A binder for this site on a dehydratase from an unclassified Nocardioides has two kinds of chemistry to satisfy at once. The edge of a β-strand offers backbone groups that need precisely placed hydrogen-bond partners, while the helices beside it offer methionines, aromatic rings and small residues that call for a close, largely nonpolar fit.

The target sequence is: MIAADLAPGAVLSLECPTITRTALALYAGASGDHNPVHIDIDACRAVGIDDVFAHGMLSMAYLGRLLTDSFPQQSVRSFEVRFTAITPVNASPTCHATVTDVEDGHAHLDLSVQLPDGTETLRGRAVVSLP

The starting design, an 88-residue minibinder, is: GLPENDPAVRARFNDDDTITAEVDPSVTAIVVILAPDSPVSLLGQTLTIDQDGNTFTIRLPEALRDEDRIVSLVDRRGEIIARAVAVR

Co-folded model of the target and the binder:
Amino acid sequence: MIAADLAPGAVLSLECPTITRTALALYAGASGDHNPVHIDIDACRAVGIDDVFAHGMLSMAYLGRLLTDSFPQQSVRSFEVRFTAITPVNASPTCHATVTDVEDGHAHLDLSVQLPDGTETLRGRAVVSLP
Amino acid sequence: GLPENDPAVRARFNDDDTITAEVDPSVTAIVVILAPDSPVSLLGQTLTIDQDGNTFTIRLPEALRDEDRIVSLVDRRGEIIARAVAVR
């Protein structure tokens, strides 16, 4: 949780764990999202995809973790994402939250998830109430 | 079953194609995951989750609006700790 020196331009970051094949298998079982493109490399190849890739919602969960590592959970008033590219298996994405405005006791954040090569996989916004 | 007896979360579809999820105040979970049983591409789609106290309002991408949805609570390690079905 971050003590309050938030100003426009401040950046918060989270380096995500590597999204391994094991992580995807466990997430598929727990989430109920059994789309074979996340689990079964043979199913991927049958439709012209070289390998499994991560659920978009898993990356959204890591953005959520960035927010709850930085702010109390109940302070996160709004959390919005757009899914902009796939996350390959074994990727190590980085989540970013950039403060764009602080007004009326709220911080407004631009969110992103990026791969090491700079590809954006999620883009979003959050509003967080401040003490 | 276990989901119908889980005190941690209840979820319902609203008439405006949003989902309301009520979360037990003792649960620390920020991210609510909608897990469809059918494959649906989310690329180019937007999902919004608003929170007021322990009530979450989820605005679904158009691709997800016409079926029952599973609302999942995720802890800080990325683990799913509870689920509820929002019936369409």

All structures and outcomes here come from computation, and none from experiment.

In the starting model, the binder's fourth strand, from Gly44 to Gln51, pairs with the target strand running from Arg77 to Phe83. Binder residues Ile33, Leu42, Leu47 and Ile49 together cover the target's Met57 and Met60, and a binder loop reaches the target's Gln73. Each mutant is made from, and compared with, the best design so far, called the reference.

The first mutant changes binder Val31 to Ile, Gln45 to Met and Asp50 to Glu, and predicted binding is about the same. Position 45 bonds to the target's Phe83 through its backbone, which methionine does just as glutamine did. Ile31 loses contact with target Ala61, and Glu50 gives up a hydrogen bond to target Ser78, but new contacts elsewhere may compensate. The starting design remains the reference.

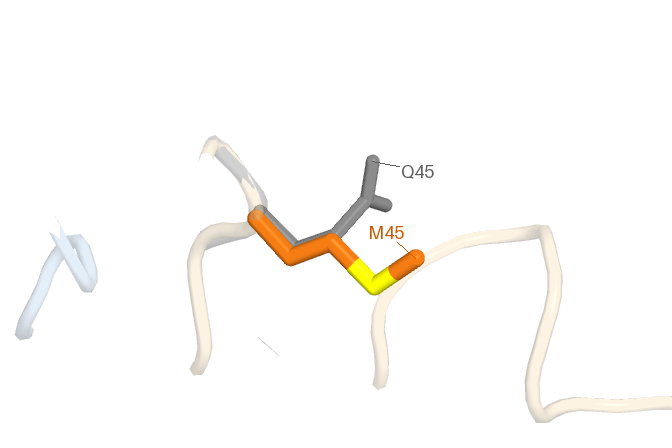
Gln45 to Met, with the old side chain gray and the new one orange; target residues, blue in other close-ups, are too distant to be drawn. Here and below, any dashes link polar atoms that lie close in one sampled model; the discussion ignores those that don't recur across predictions.

Changing Ile49 to Val in the binder's pairing strand is predicted to be harmless, with no gain. Valine is one carbon shorter and no longer reaches the target's Met60, yet the backbone hydrogen bond to target Phe79 survives. That extra reach seems dispensable. The reference stays as it is.

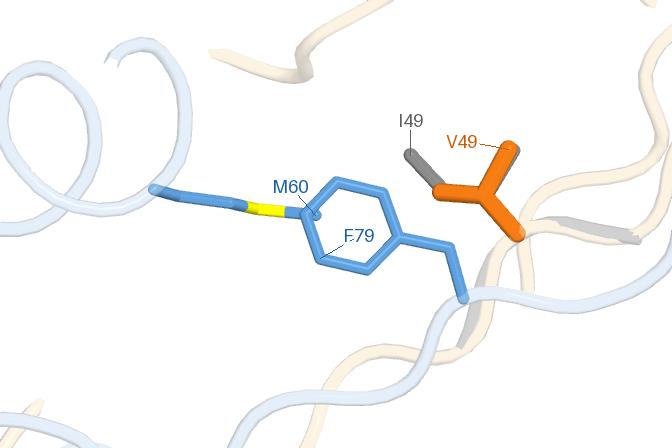
Ile49 to Val, beside target Met60 and Phe79.

Ile30 to Trp, in a binder loop, also comes out level by the score. Isoleucine lies against the target's Gly64, Thr68 and Gln73, whereas tryptophan keeps only Gln73 and adds a backbone hydrogen bond to it. The larger side chain apparently trades contacts without improving the fit, and it is not kept.

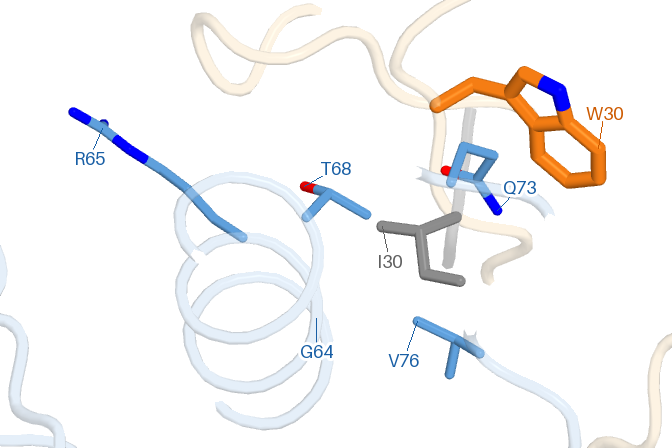
Ile30 to Trp, with target Gly64, Arg65, Thr68, Gln73 and Val76.

Next door, Ala29 to Gly is predicted to boost binding. Both residues make a backbone hydrogen bond to the target's Gln73, so the differences lie farther off: binder Ile33 gains target Ala61, and binder Asp37 meets target Met57 and bonds to the backbone of target Gly56. Glycine permits backbone angles that alanine disfavors, which may let the binder settle more closely. This mutant becomes the reference.

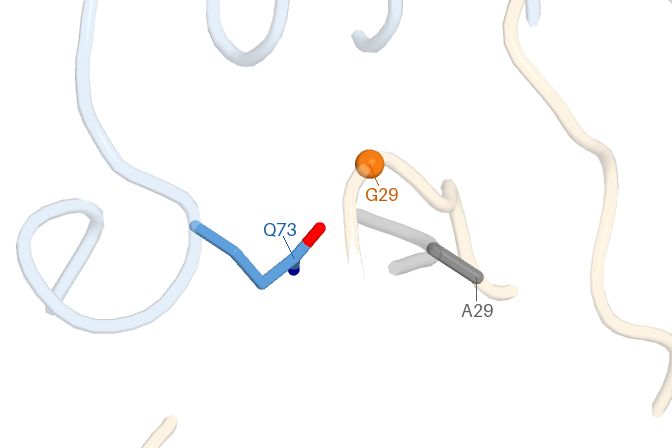
Ala29 to Gly near target Gln73, with the old binder laid onto the new pose.

With Asp37 to Asn, Asn54 to Pro and Phe56 to Ser together, predicted binding is much weaker. None of the new residues holds a steady contact. Position 37 lets go of the target's Asp33, Gly56 and Met57, proline lacks the amide that bonded to target Gln74, and serine loses phenylalanine's light touch on target Gln73. The blame cannot be divided among them, and all are discarded.

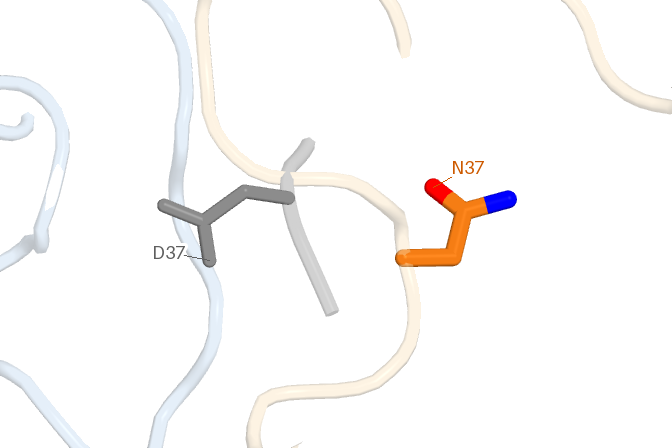
Asp37 to Asn, with the old binder laid onto the new pose and no target residue near enough to be drawn.

Phe56 to Tyr alone, in the binder's fifth strand, is predicted to be very harmful. Tyrosine forms a hydrogen bond to the target's Gln73, which phenylalanine only grazes. Meanwhile, binder Ile30, Leu34 and Asp37 lose contacts with target Gln73, Met57 and Asp33, respectively. Accommodating the hydroxyl may shift the binder at a cost greater than the new bond repays. Phe56 stays.

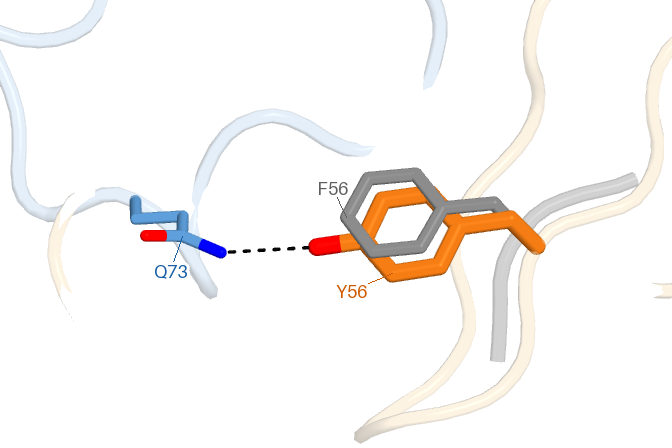
Phe56 to Tyr, next to target Gln73.

Changing Asp75 to Phe, in the binder's sixth strand, is predicted to be helpful. Aspartate has no lasting partner, while the phenyl ring rests against the target's Tyr27 and Ala61. A carboxylate is costly to strip of water, so a hydrophobic ring plausibly suits this helical surface better, even though some other contacts rearrange. Phe75 joins Gly29 in the new reference.

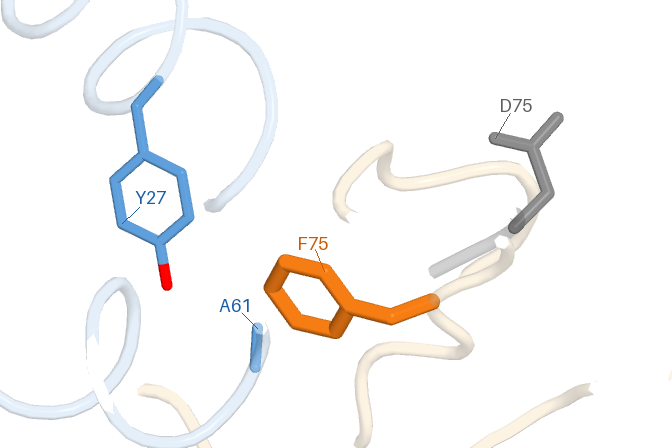
Asp75 to Phe, with target Tyr27 and Ala61.

Arg77 to Asn, in a binder loop, leaves predicted binding essentially unchanged. Arginine only skims the target's Arg65, and asparagine is just as loosely associated with target Arg65 and Asp69. Removing a positive charge near another might seem useful, but these groups probably interact too little for it to matter. The reference is retained.

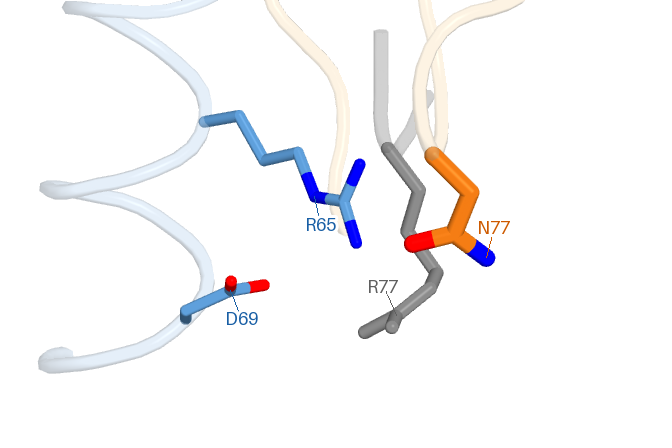
Binder Arg77 to Asn, near target Arg65 and Asp69.

A mutant combining Ala35 to Arg, Asn54 to Gln and Phe56 to Lys is inferior by the score. Where alanine touches only the target's Ser31, arginine extends across Ser31, Gly32 and Asp33 and donates hydrogen bonds to that backbone. Gln54 stays peripheral, and Lys56 loses the faint contact with target Gln73. Losing Phe56 is a reasonable suspect, given the tyrosine result, but it is not isolated here. The set is dropped.

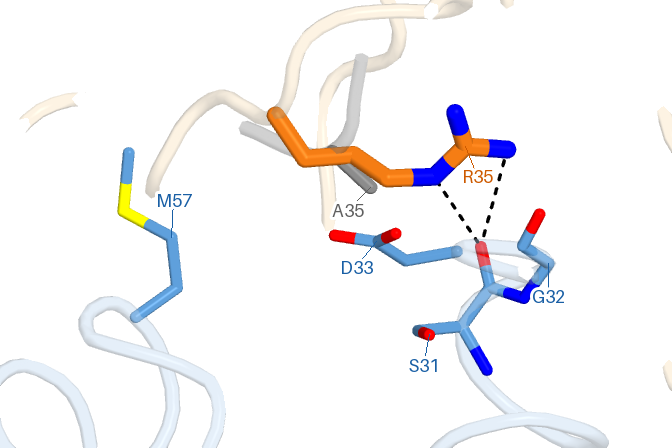
Ala35 to Arg, with target Ser31, Gly32, Asp33 and Met57.

Gly29 to Ser, Leu42 to Ile and Ile49 to Tyr are together predicted to diminish binding sharply. Positions 42 and 49 keep their partners, but Ser29 and its neighbor Ile30 both lose backbone hydrogen bonds to the target's Gln73. The loop may miss glycine's flexibility, or the bulky tyrosine may displace the strand, and this mutant cannot separate such causes. None of it is carried forward.

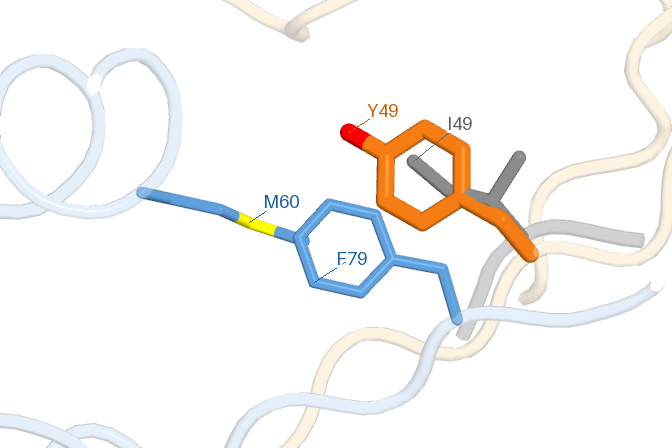
Ile49 to Tyr, against target Met60 and Phe79.

Predicted binding is weaker when binder Leu42 changes to Lys. This loop residue sits against the target's Met57 and Phe83 before and after, since lysine has a hydrocarbon stem of its own. However, it also brings a charge to a nonpolar patch, a likely source of the penalty. Contacts around binder Ile30 and Val31 shift too. The reference keeps leucine.

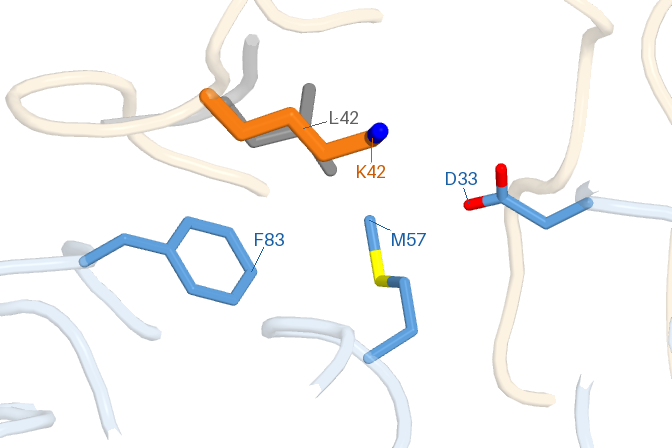
Leu42 to Lys, with target Asp33, Med57 and Phe83.

The combination of Gly53 to Glu, Phe56 to Trp and Leu73 to Val is predicted to be harmful. Glu53 loses glycine's backbone hydrogen bond to the target's Gln73, Trp56 only brushes target Gln73 and Val76, and the shorter Val73 falls short of target Ser31. Any of these could contribute, and the reference is unchanged.

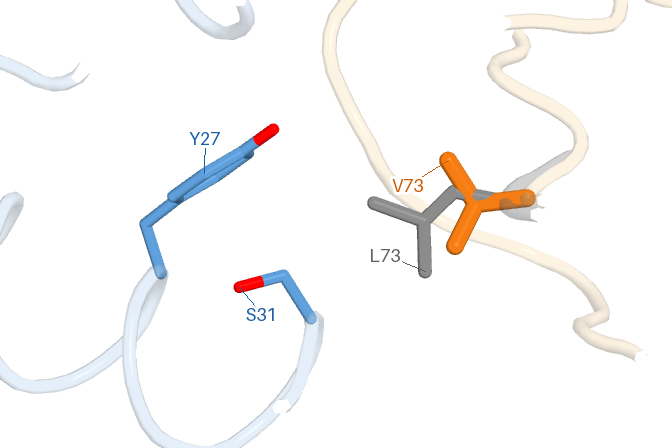
Binder Leu73 to Val, near target Tyr27 and Ser31.

With Ile49 to Val, Val71 to Arg and Arg77 to Asn, predicted binding is stronger. Val49 again keeps its strand pairing while leaving the target's Met60, and Asn77 remains marginal beside target Arg65. In the sixth strand, Arg71 lies against target Gly32, where valine scarcely reached target Ser31. The other two changes were neutral alone in earlier references, which points toward Arg71, although a joint effect remains possible. All three enter the reference.

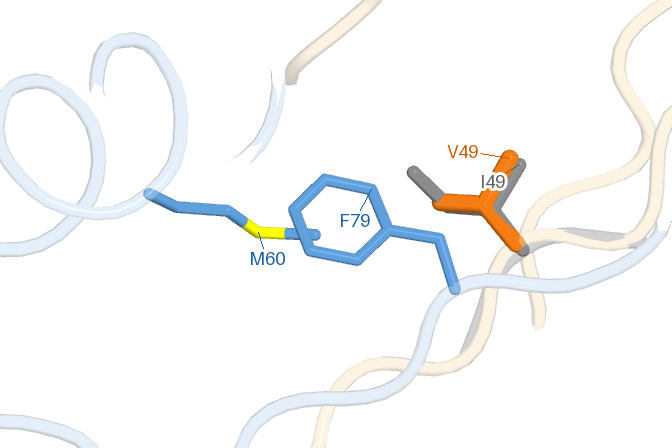
Ile49 to Val in the combined mutant, with target Met60 and Phe79.

Asp52 to Ile, in the binder's fourth strand, makes no real difference by the score. Aspartate is only fleetingly near the target's Arg77, and isoleucine has no steady contact at all. The opposite charges evidently contribute little at this distance. The change is not adopted.

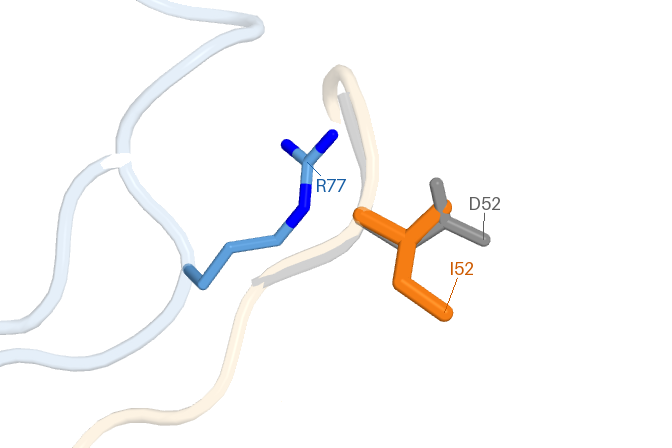
Asp52 to Ile, near target Arg77.

Changing Val31 to Thr, Asp50 to Leu and Ile80 to Pro is predicted to be harmless overall. Thr31 keeps valine's contact with the target's Gly64, and Leu50 settles against target Ser78, which aspartate hardly met. In the seventh strand, Pro80 retains target Ala30 but loses Tyr27 and Ser31. Gains and losses may cancel, or each may be small. The reference stands.

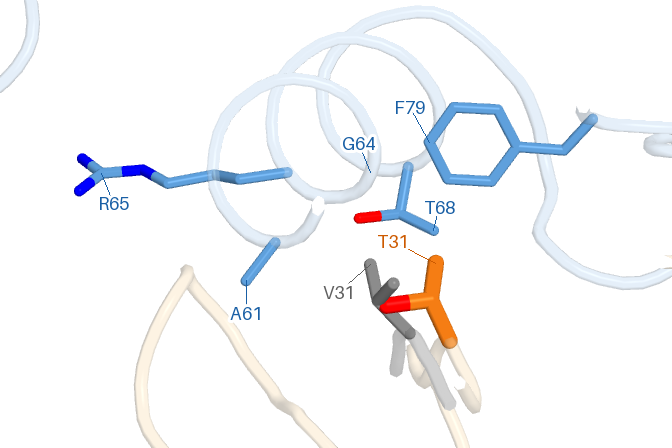
Val31 to Thr in the combined mutant, with target Ala61, Gly64, Arg65, Thr68 and Phe79.

On its own, Val31 to Thr leaves predicted binding where it was. Threonine has nearly the same branched shape as valine and meets the target's Gly64 in the same way, so shape may count for more than polarity here. Valine remains in the reference.

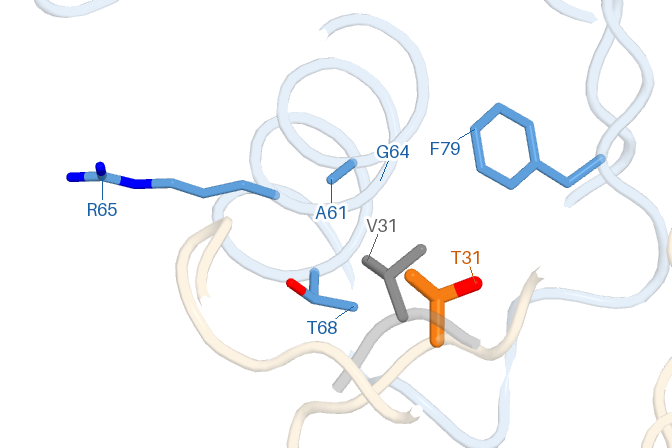
Val31 to Thr alone, with target Ala61, Gly64, Arg65, Thr68 and Phe79.

Asp50 to Leu alone is likewise neutral by the score and is not kept. Leucine again makes firmer contact with the target's Ser78, while binder Gly53 gains a backbone hydrogen bond to target Gln73 and binder Ile30 loses one. With both Thr31 and Leu50 neutral separately, the Pro80 that accompanied them probably has little effect either.

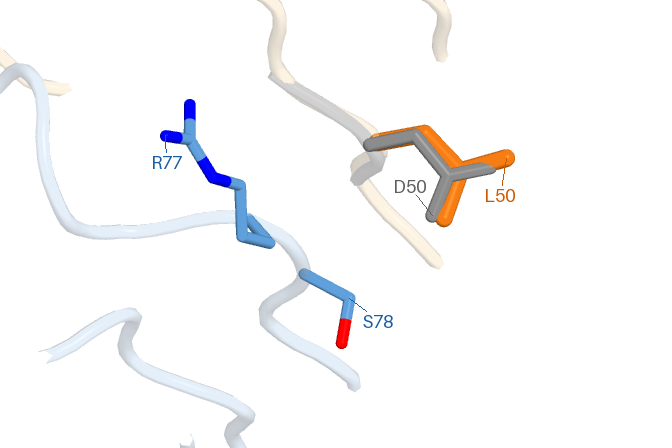
Asp50 to Leu, beside target Arg77 and Ser78.

Binder Leu73 to Asp, in the sixth strand, is predicted to diminish binding greatly. Leucine fits against the target's Ser31, whereas aspartate hardly reaches it, and a new hydrogen bond from binder Arg83 to that serine's backbone does not make up the loss. Together with the earlier mutant containing Val73, this suggests a need for leucine's nonpolar reach, with a partly buried charge adding further cost. Leu73 is retained.

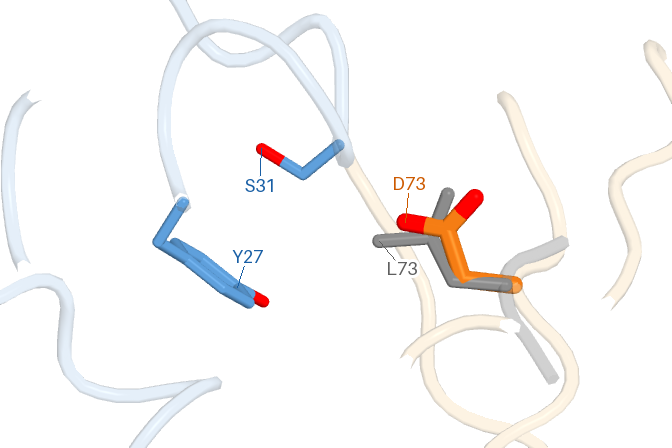
Binder Leu73 to Asp, with target Tyr27 and Ser31.

The mutant with Leu34 to Tyr, Val49 to Phe and Phe75 to Val is far inferior by the score. Tyr34 exchanges a slight touch on the target's Met57 for contacts with Gly32 and Asp33, and Phe49 adds side-chain contact with target Met60 and Phe79. However, Phe75 spans target Leu58, Ala61 and Tyr62 in the reference, and valine reaches only Ala61. Losing that ring is a plausible cause, as is crowding by the new ones. The mutant is set aside.

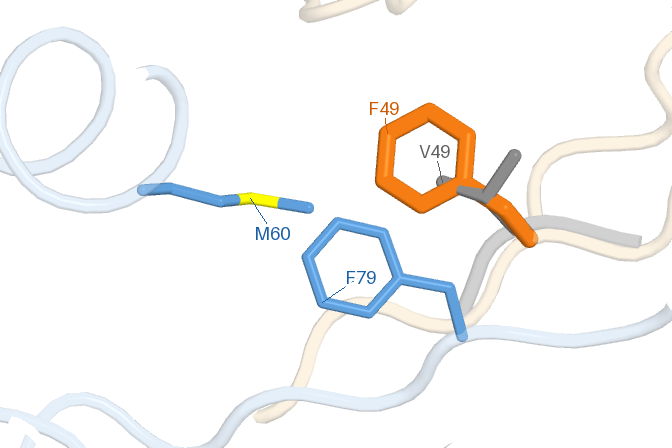
Val49 to Phe, against target Met60 and Phe79.

The best design overall therefore carries Ala29 to Gly, Ile49 to Val, Val71 to Arg, Asp75 to Phe and Arg77 to Asn. Its predicted binding is much stronger than that of the starting design, and its interface is modelled with confidence.

Its sequence is: GLPENDPAVRARFNDDDTITAEVDPSVTGIVVILAPDSPVSLLGQTLTVDQDGNTFTIRLPEALRDEDRIRSLVFRNGEIIARAVAVR

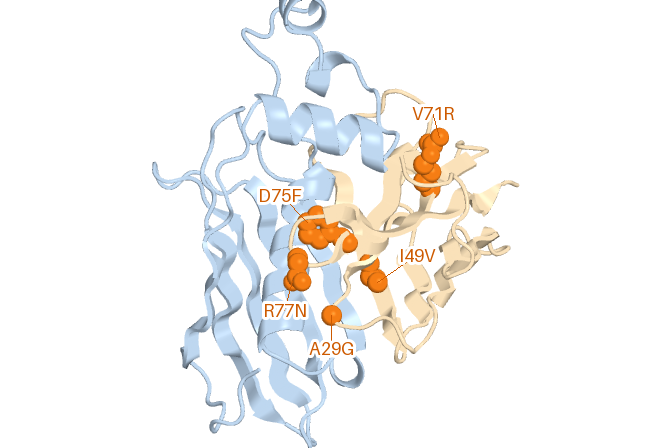
The final complex, with the target pale blue, the binder pale orange and the side chains that differ from the start as orange spheres.

For this target, the predictions favor a binder whose residues 44 to 51 pair with the exposed strand, supported by nonpolar side chains. Binder Ile33, Leu42 and Leu47 cover the patch formed by target Met57, Met60 and Phe83. An aromatic ring at binder position 75 suits the helix around target Ala61, and leucine at 73 suits the surface at target Ser31. Glycine is favored at binder position 29, in the loop that bonds to target Gln73, and phenylalanine at 56 despite its scant direct contact. Arginine at 71 may help beside target Gly32, while binder positions 31, 50, 52 and 77 tolerate the substitutions tried.

The predictions argue against lysine at binder position 42, aspartate at 73 or 75, and replacing Phe56. Valine or isoleucine suffices at 49, where aromatic rings appear only in combined mutants with much weaker predicted binding. Above all, they favor preserving the strand pairing and the nonpolar fit beside it over adding a side-chain hydrogen bond that disturbs that fit.